The starting design was a nanobody modelled against TusB, a sulfurtransferase complex subunit from Gammaproteobacteria.

Target: MGALHIVSRGGFAPSSLATCLRFLHPGDVLLLVDAAVEAAVHGSPGARQLAALPAGVTVRVLVSSLLEAGSAGRRLIKGAEFVDFDGFVDLADACTTSVSWG

Starting nanobody: EVQLQASGGGFVQPGGSLRLSCAASGSTANVYAIGWFRQAPGKEREFVSAITLDPSGTSYYADSVKGRFTISRDNSKNTVYLQMNSLRAEDTATYYCAPFYVGGYAYYYDYWGQGTQVTVSS

This is the structural model for those sequences.
Amino acid sequence: MGALHIVSRGGFAPSSLATCLRFLHPGDVLLLVDAAVEAAVHGSPGARQLAALPAGVTVRVLVSSLLEAGSAGRRLIKGAEFVDFDGFVDLADACTTSVSWG
Amino acid sequence: EVQLQASGGGFVQPGGSLRLSCAASGSTANVYAIGWFRQAPGKEREFVSAITLDPSGTSYYADSVKGRFTISRDNSKNTVYLQMNSLRAEDTATYYCAPFYVGGYAYYYDYWGQGTQVTVSS
Repeated sequence: MGALHIVSRGGFAPSSLATCLRFLHPGDVLLLVDAAVEAAVHGSPGARQLAALPAGVTVRVLVSSLLEAGSAGRRLIKGAEFVDFDGFVDLADACTTSVSWG
Repeated sequence: EVQLQASGGGFVQPGGSLRLSCAASGSTANVYAIGWFRQAPGKEREFVSAITLDPSGTSYYADSVKGRFTISRDNSKNTVYLQMNSLRAEDTATYYCAPFYVGGYAYYYDYWGQGTQVTVSS
């Protein structure tokens, strides 16, 4: 498993997401939490950036953050999968390292 | 895989109440929560409310419905309810219930099934 990249802030340029994207390698996992879950919404500025992710980077969204943000009913980008807190812990254990952005 | 069936819609006057039901059958494995969503003609589908399936039963509400809608579940009937009070014209929509899957196979946004129509009009 590659590195776990945790992005917690939504935002605008320069954003934590935009910075994180420059350091992704194949096999890495991108986990969106808190305000950053908006990047998983289809048509958002963040989603357009995620459409160009390198092959082998997987996207995960913390489901409780999505529910709290009120974005759960909006269409999400293809390939994004929900994790709960236990799934987050499992990712942190499976990945070689964790990096927080934001 | 879980199958969800929404029902209980109807016509009501503003200020009225309805209770929607979401009956679950099949497996709830990897289902984190069951949620209610709505879509009015010409608008994007929006989140209304959700309840987690763990013993705590945590409830979530969109700001537009807080204080008016209450989500609950009845484990003996495998059913989630949405009690809608103080209904307004803007609550008119088709209401859907859907699972929030977690784990390696969680693809929820592809298919929503049939919904139940709620119409709030004078």

It sat against a target helix (Val63 to Glu68), the following loop and a strand (Glu81 to Val83). Its CDR1 Tyr32 and framework Phe47 and Tyr60 met the helix, while CDR3 reached across loop and strand. Numbering is sequential along each chain rather than by an antibody scheme. All structures and binding effects here, however plausible, were computed and never measured.

The first mutant was Y32R/G104R. The nanobody's Tyr32 had rested on target Val63, Leu67 and Asp84, and its Gly104 had grazed Glu81. The predicted effect was strongly negative. No reliable pose emerged, perhaps because long, charged side chains fitted poorly, though neither mutation could be blamed alone.

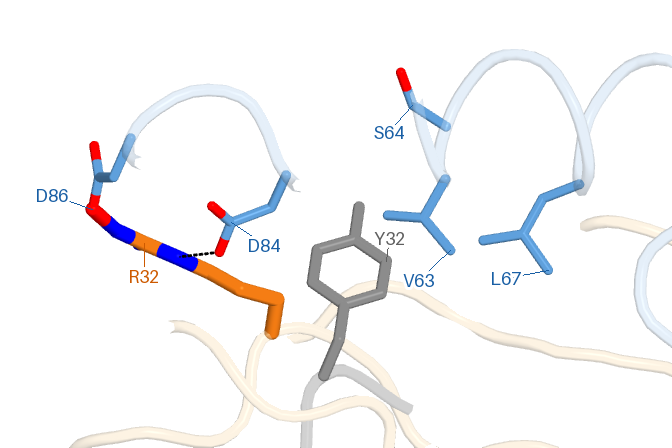
Y32R near target Val63, Leu67 and Asp84, with the old side chain gray, the new one orange and target residues blue. In every panel, a dashed line is a polar contact in that particular model; the discussion ignores those that don't recur across predictions.

A33L/P55S altered CDR1 and CDR2 residues with no steady target contact. It scored far below the starting design and had no dependable pose. The contacts offered no explanation, though loop shape may have changed.

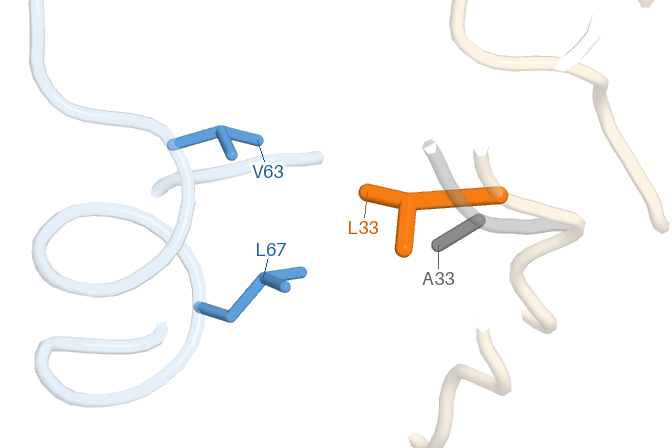
A33L near target Val63 and Leu67.

Y32F removed only the hydroxyl from the ring lying on target Val63, Leu67 and Asp84. The predicted effect was large and negative. The model could not place this mutant confidently, suggesting that a ring alone was insufficient.

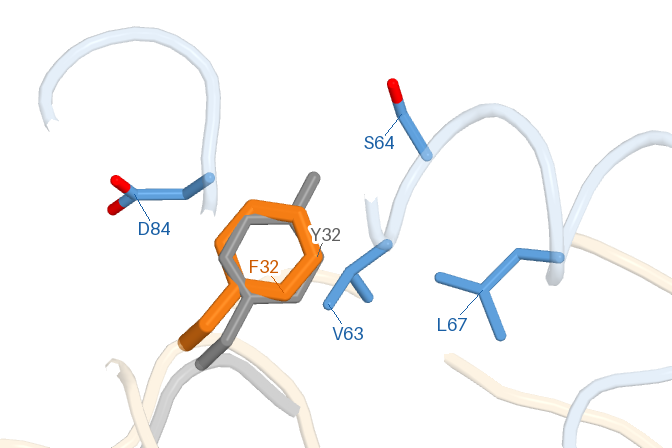
Y32F near target Val63, Leu67 and Asp84.

Y32K put a flexible, positive side chain over the same three target residues. It scored far below the start, with its pose unresolved. Any attraction to Asp84 apparently could not replace tyrosine's packing on the hydrophobic pair.

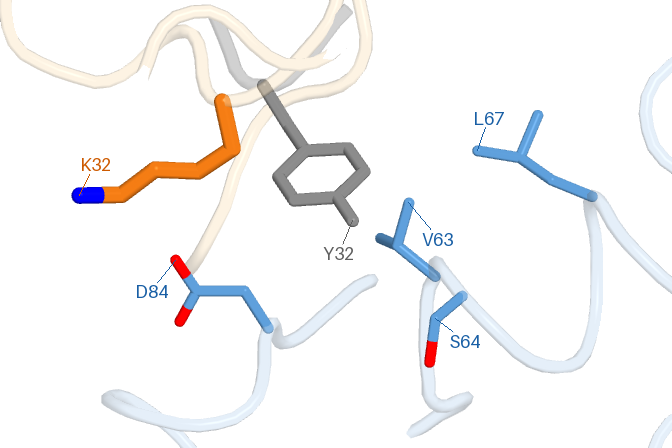
Y32K beside target Val63, Leu67 and Asp84.

In Y101F/A106M, CDR3's Tyr101 had brushed target Phe82, and Ala106 had brushed Ala80 and Glu81. The predicted effect was neutral, so the start remained the current lead. Phe101 stayed peripheral and Met106 found no steady partner. Nanobody Gly103 gained a backbone hydrogen bond with Phe82 while Val102 left Asp84, possibly an even trade.

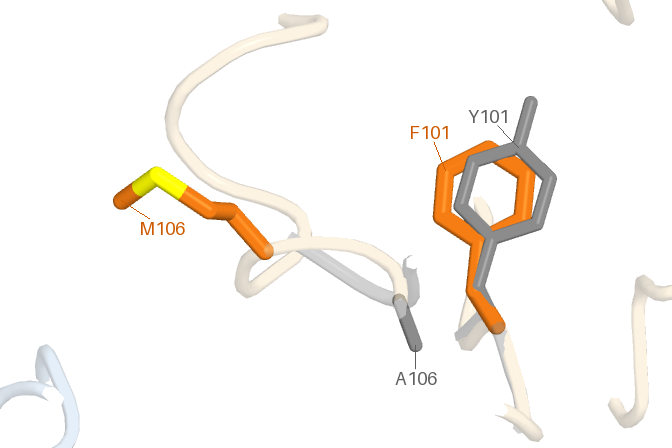
Y101F/A106M, with the old binder laid onto the new pose and no target residue close enough to draw.

G103L/Y108K replaced a glycine skimming target Phe82 and a tyrosine that packed on Leu76 and Phe82 and hydrogen-bonded to the Ala72 backbone. This mutant scored far below the current lead. No convincing pose remained; lost ring packing or crowding at the strand could have been responsible.

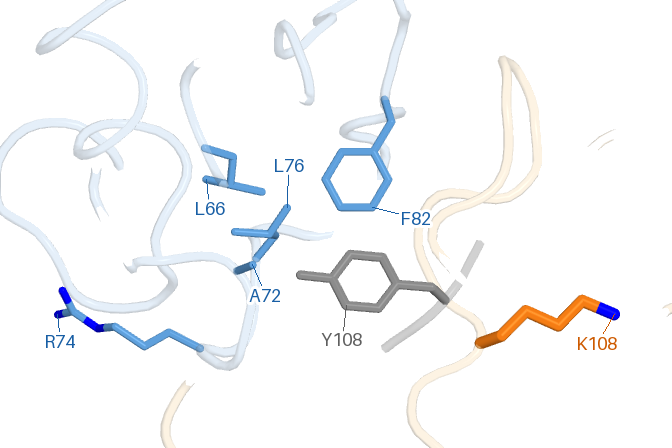
Y108K among target Ala72, Leu76 and Phe82.

V102I enlarged a CDR3 residue touching target Val63, Phe82, Val83 and Asp84. It scored level with the current lead and was set aside. Ile102 kept only Val83 and Asp84, suggesting some tolerance for a similar branched side chain.

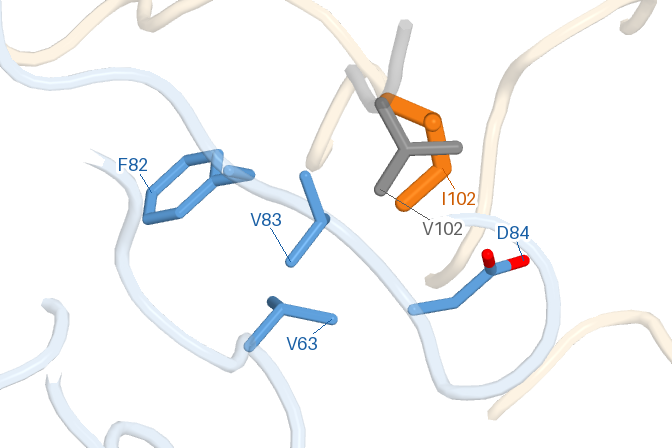
V102I near target Val63, Phe82, Val83 and Asp84.

Next came F100Y/Y105G. The nanobody's Phe100 had sat among target Val63, Leu67, Ala72 and Phe82, while Tyr105 barely reached Glu81. The predicted effect was positive, and this mutant became the current lead. Tyr100 retained the packing on Val63, Leu67 and Phe82 and added a hydrogen bond to the Ala72 backbone. Gly105 may have let CDR3 settle, as Gly103 now bonded to the Phe82 backbone, but the two contributions could not be separated.

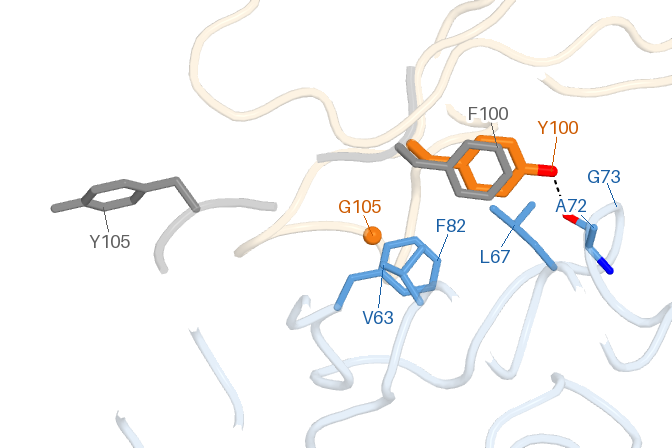
F100Y/Y105G with target Val63, Leu67, Ala72 and Phe82.

Y100H/A106I exchanged that newly bonded tyrosine and an alanine lightly touching the target loop around Leu76. It scored far below the current lead. With no trustworthy pose, one could only suspect that the smaller, more polar histidine suited the hydrophobic patch poorly, or that isoleucine crowded the loop.

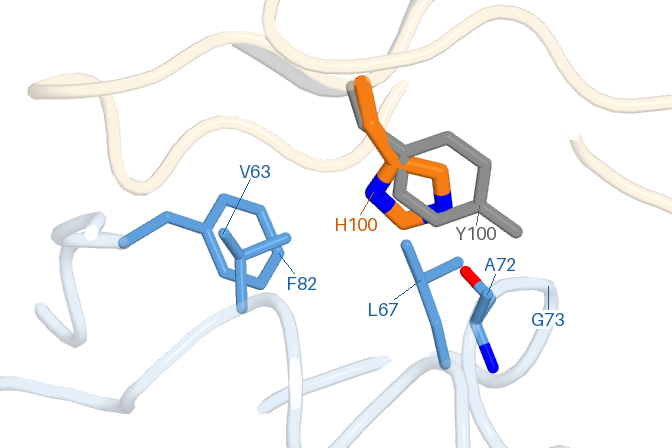
Y100H near target Val63, Leu67, Ala72 and Phe82.

Y100L/Y107F changed the same tyrosine along with Tyr107, which lay against target Lys78. The predicted effect was negative. Leu100 preserved the hydrophobic contacts but could not hydrogen-bond to Ala72, and Phe107 moved to Phe82. The missing bond was a plausible cost, although not an isolated one.

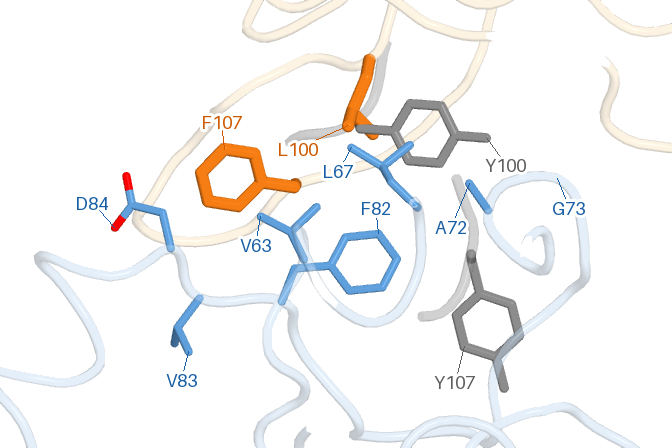
Y100L/Y107F with target Val63, Leu67, Ala72 and Phe82.

Y32M returned to the CDR1 tyrosine, now touching target Val63, Ser64, Leu67 and Asp84. The mutant scored below the current lead. Met32 held Val63 and Asp84 but traded Ser64 and Leu67 for Phe82 and Val83. Since methionine kept a pose where phenylalanine had not, the hydroxyl seemed helpful rather than indispensable.

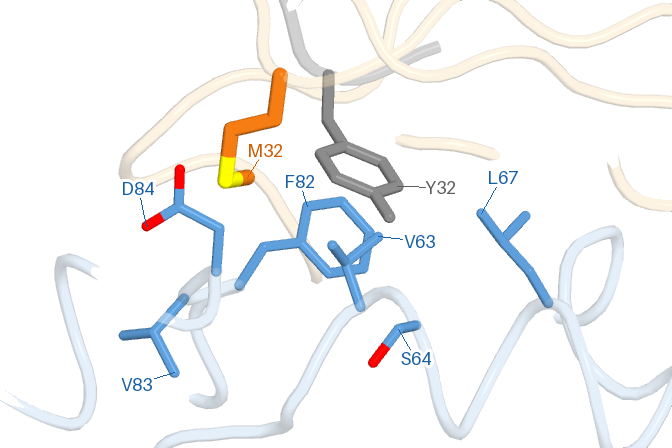
Y32M between target Val63, Leu67, Phe82 and Asp84.

A106D/Y107S replaced the CDR3 alanine skirting the target loop and the tyrosine on target Lys78. It scored above the current lead and took its place. The pose shifted: Asp106 met Gly79, while Ser107 packed on Leu76 and Phe82 and made backbone-to-backbone hydrogen bonds with Leu76 and Ala80. The smaller residue may have let the chains approach, though the credit belonged to the pair.

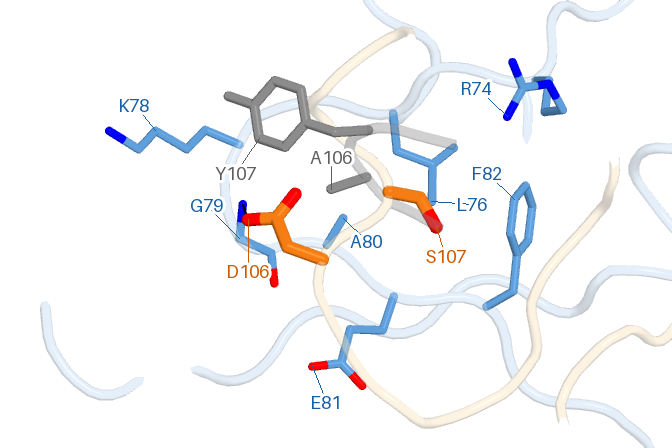
A106D/Y107S beside target Leu76, Gly79, Ala80 and Phe82.

In D106S/Y109F, the nanobody's Asp106 had been on target Gly79, and Tyr109 had only just reached Lys78. Here the predicted effect was negative. The pose moved again, with Ser106 bonding to the Ile77 backbone and Phe109 lying on Arg74 and Arg75. Removing a negative charge near this basic loop may have outweighed those contacts.

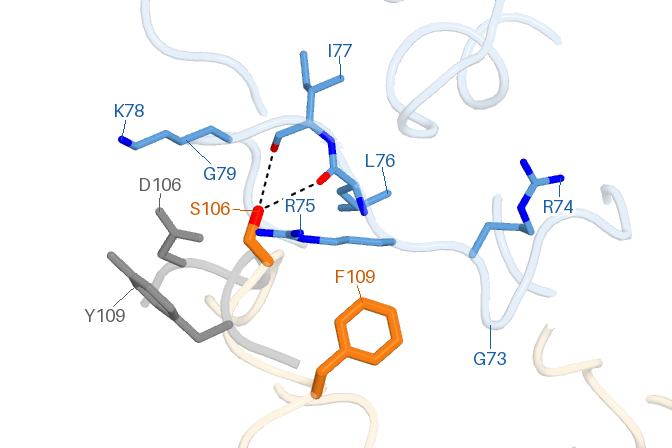
D106S/Y109F along target Arg74, Arg75, Ile77 and Gly79, with the old binder laid onto the new pose.

T52S trimmed a methyl group from a CDR2 residue with no lasting target contact. This mutant scored above the current lead and was carried forward. Ser52 made no steady contact either. Nanobody Gly103 regained its backbone bond with target Phe82, while Ser107 lost its packing on Phe82 and Trp112 left Arg74, so the benefit was presumably indirect.

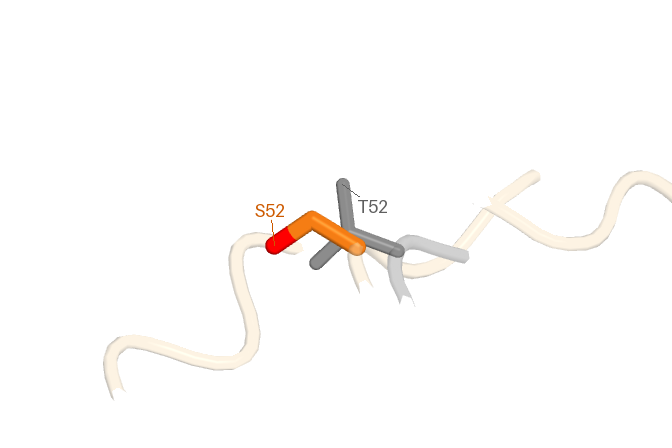
T52S, with no target residue close enough to draw.

Y32D/V102Y changed two nanobody residues touching target Asp84, with Tyr32 also covering Val63 and Leu67. The predicted effect was sharply negative. No credible pose was found. Aspartate might have repelled Asp84, and tyrosine might have been too bulky at 102.

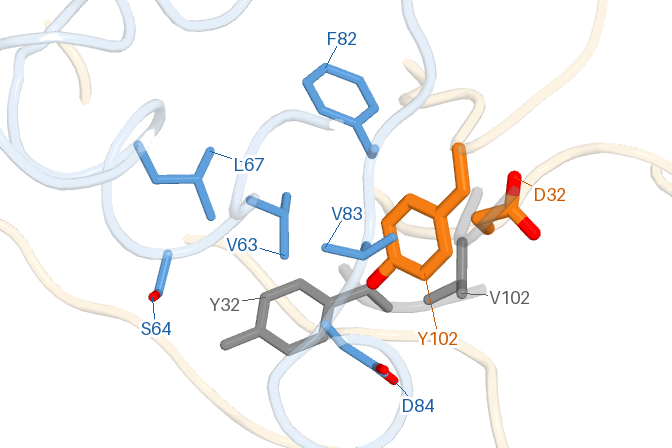
Y32D/V102Y around target Val63, Leu67 and Asp84.

G104L added a side chain to a CDR3 glycine whose backbone hydrogen-bonded with that of target Phe82. It scored far below the current lead. Leu104 lost the bond and merely brushed Glu81, suggesting that the pairing needed glycine's small size or backbone freedom.

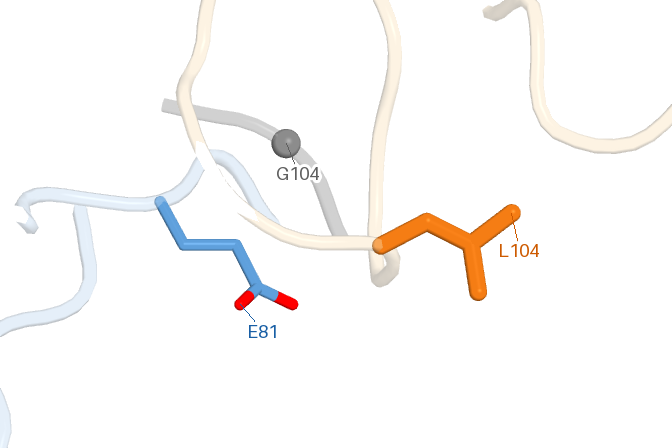
G104L near target Glu81, with the old binder laid onto the new pose.

G103T/Y108E altered the neighboring glycine, also bonded to target Phe82, and the tyrosine that now packed on Gly73 and Phe82 and bonded to the Arg74 backbone. A large negative effect was predicted. In a shifted pose, Thr103 met Glu81 and Glu108 went to His42. Nanobody Tyr100 lost Val63 and Phe82, so the central packing had probably loosened.

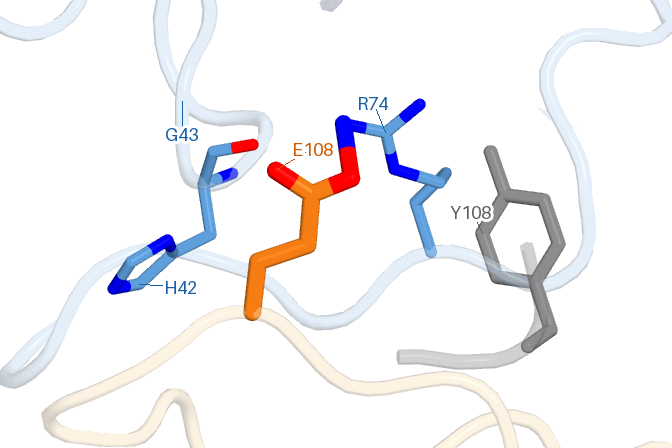
Y108E near target His42, Gly43 and Arg74, with the old binder laid onto the new pose.

Y108R/Y109N replaced that same tyrosine and Tyr109, which leaned on target Arg75. The mutant scored far below the current lead. Arg108 hardly touched Arg74 and Asn109 had no stable contact. Both rings' packing was gone, and a positive charge likely suited this arginine-bearing loop poorly.

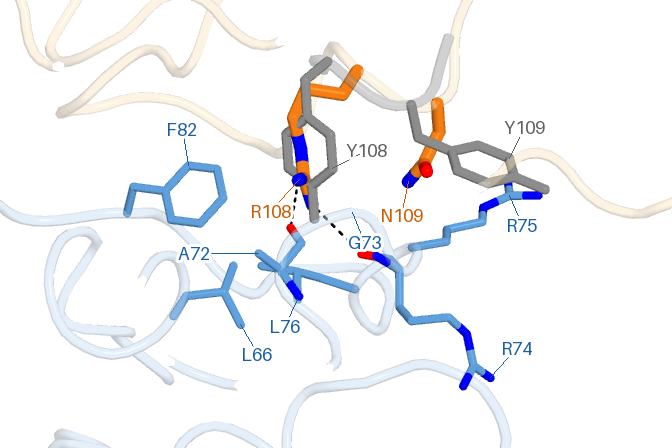
Y108R/Y109N beside target Gly73, Arg74, Arg75 and Phe82.

Y32T/Y100N substituted the two nanobody tyrosines that shared target Val63 and Leu67. The predicted effect was heavily negative. The pose became uncertain, probably because small polar side chains could not cover that hydrophobic surface.

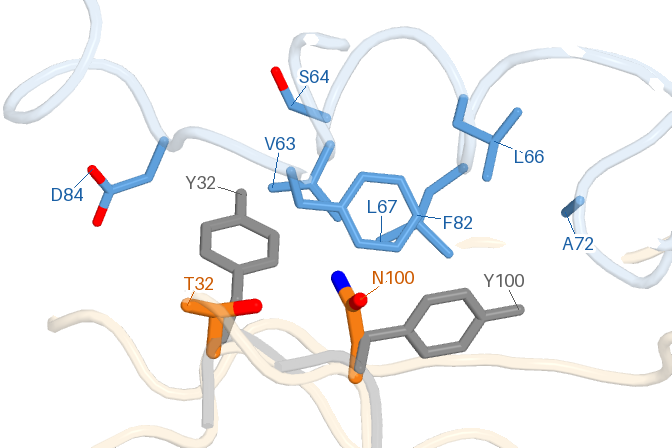
Y32T/Y100N near target Val63, Leu67 and Phe82, with the mutant laid onto the earlier design's pose.

The best design overall was T52S/F100Y/Y105G/A106D/Y107S, which scored far above the start and had a confidently predicted interface.

Final nanobody: EVQLQASGGGFVQPGGSLRLSCAASGSTANVYAIGWFRQAPGKEREFVSAISLDPSGTSYYADSVKGRFTISRDNSKNTVYLQMNSLRAEDTATYYCAPYYVGGGDSYYDYWGQGTQVTVSS

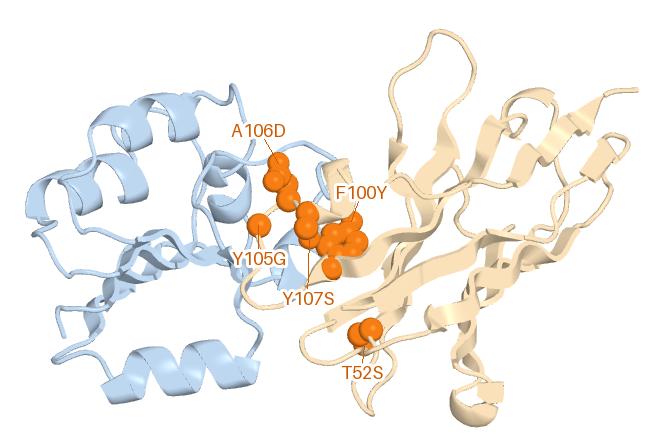
The final complex, with the target pale blue, the binder pale orange and side chains differing from the start as orange spheres.

Taken together, the predictions favored covering the target's hydrophobic Val63, Leu67 and Phe82 with tyrosines. Nanobody Tyr32 spanned the helix and Asp84, Tyr100 and Tyr108 combined ring packing with hydrogen bonds to the target loop's backbone, and framework Phe47 and Tyr60 flanked Leu67. Along the target strand, the models preferred glycines at 103 and 104, both bonded to the Phe82 backbone, and valine or isoleucine at 102. At the basic loop they favored acidic partners: in the final model, Asp106 and Asp110 formed salt bridges with target Arg75, which Tyr109 also packed against. Small residues at 52, 105 and 107 accompanied the gains, though only Ser52 was tested alone. The predictions argued against replacing Tyr32, shrinking the ring at 100, placing a charge at 108 or adding bulk at 103 or 104, with the clearest evidence coming from single mutations at 32 and 104.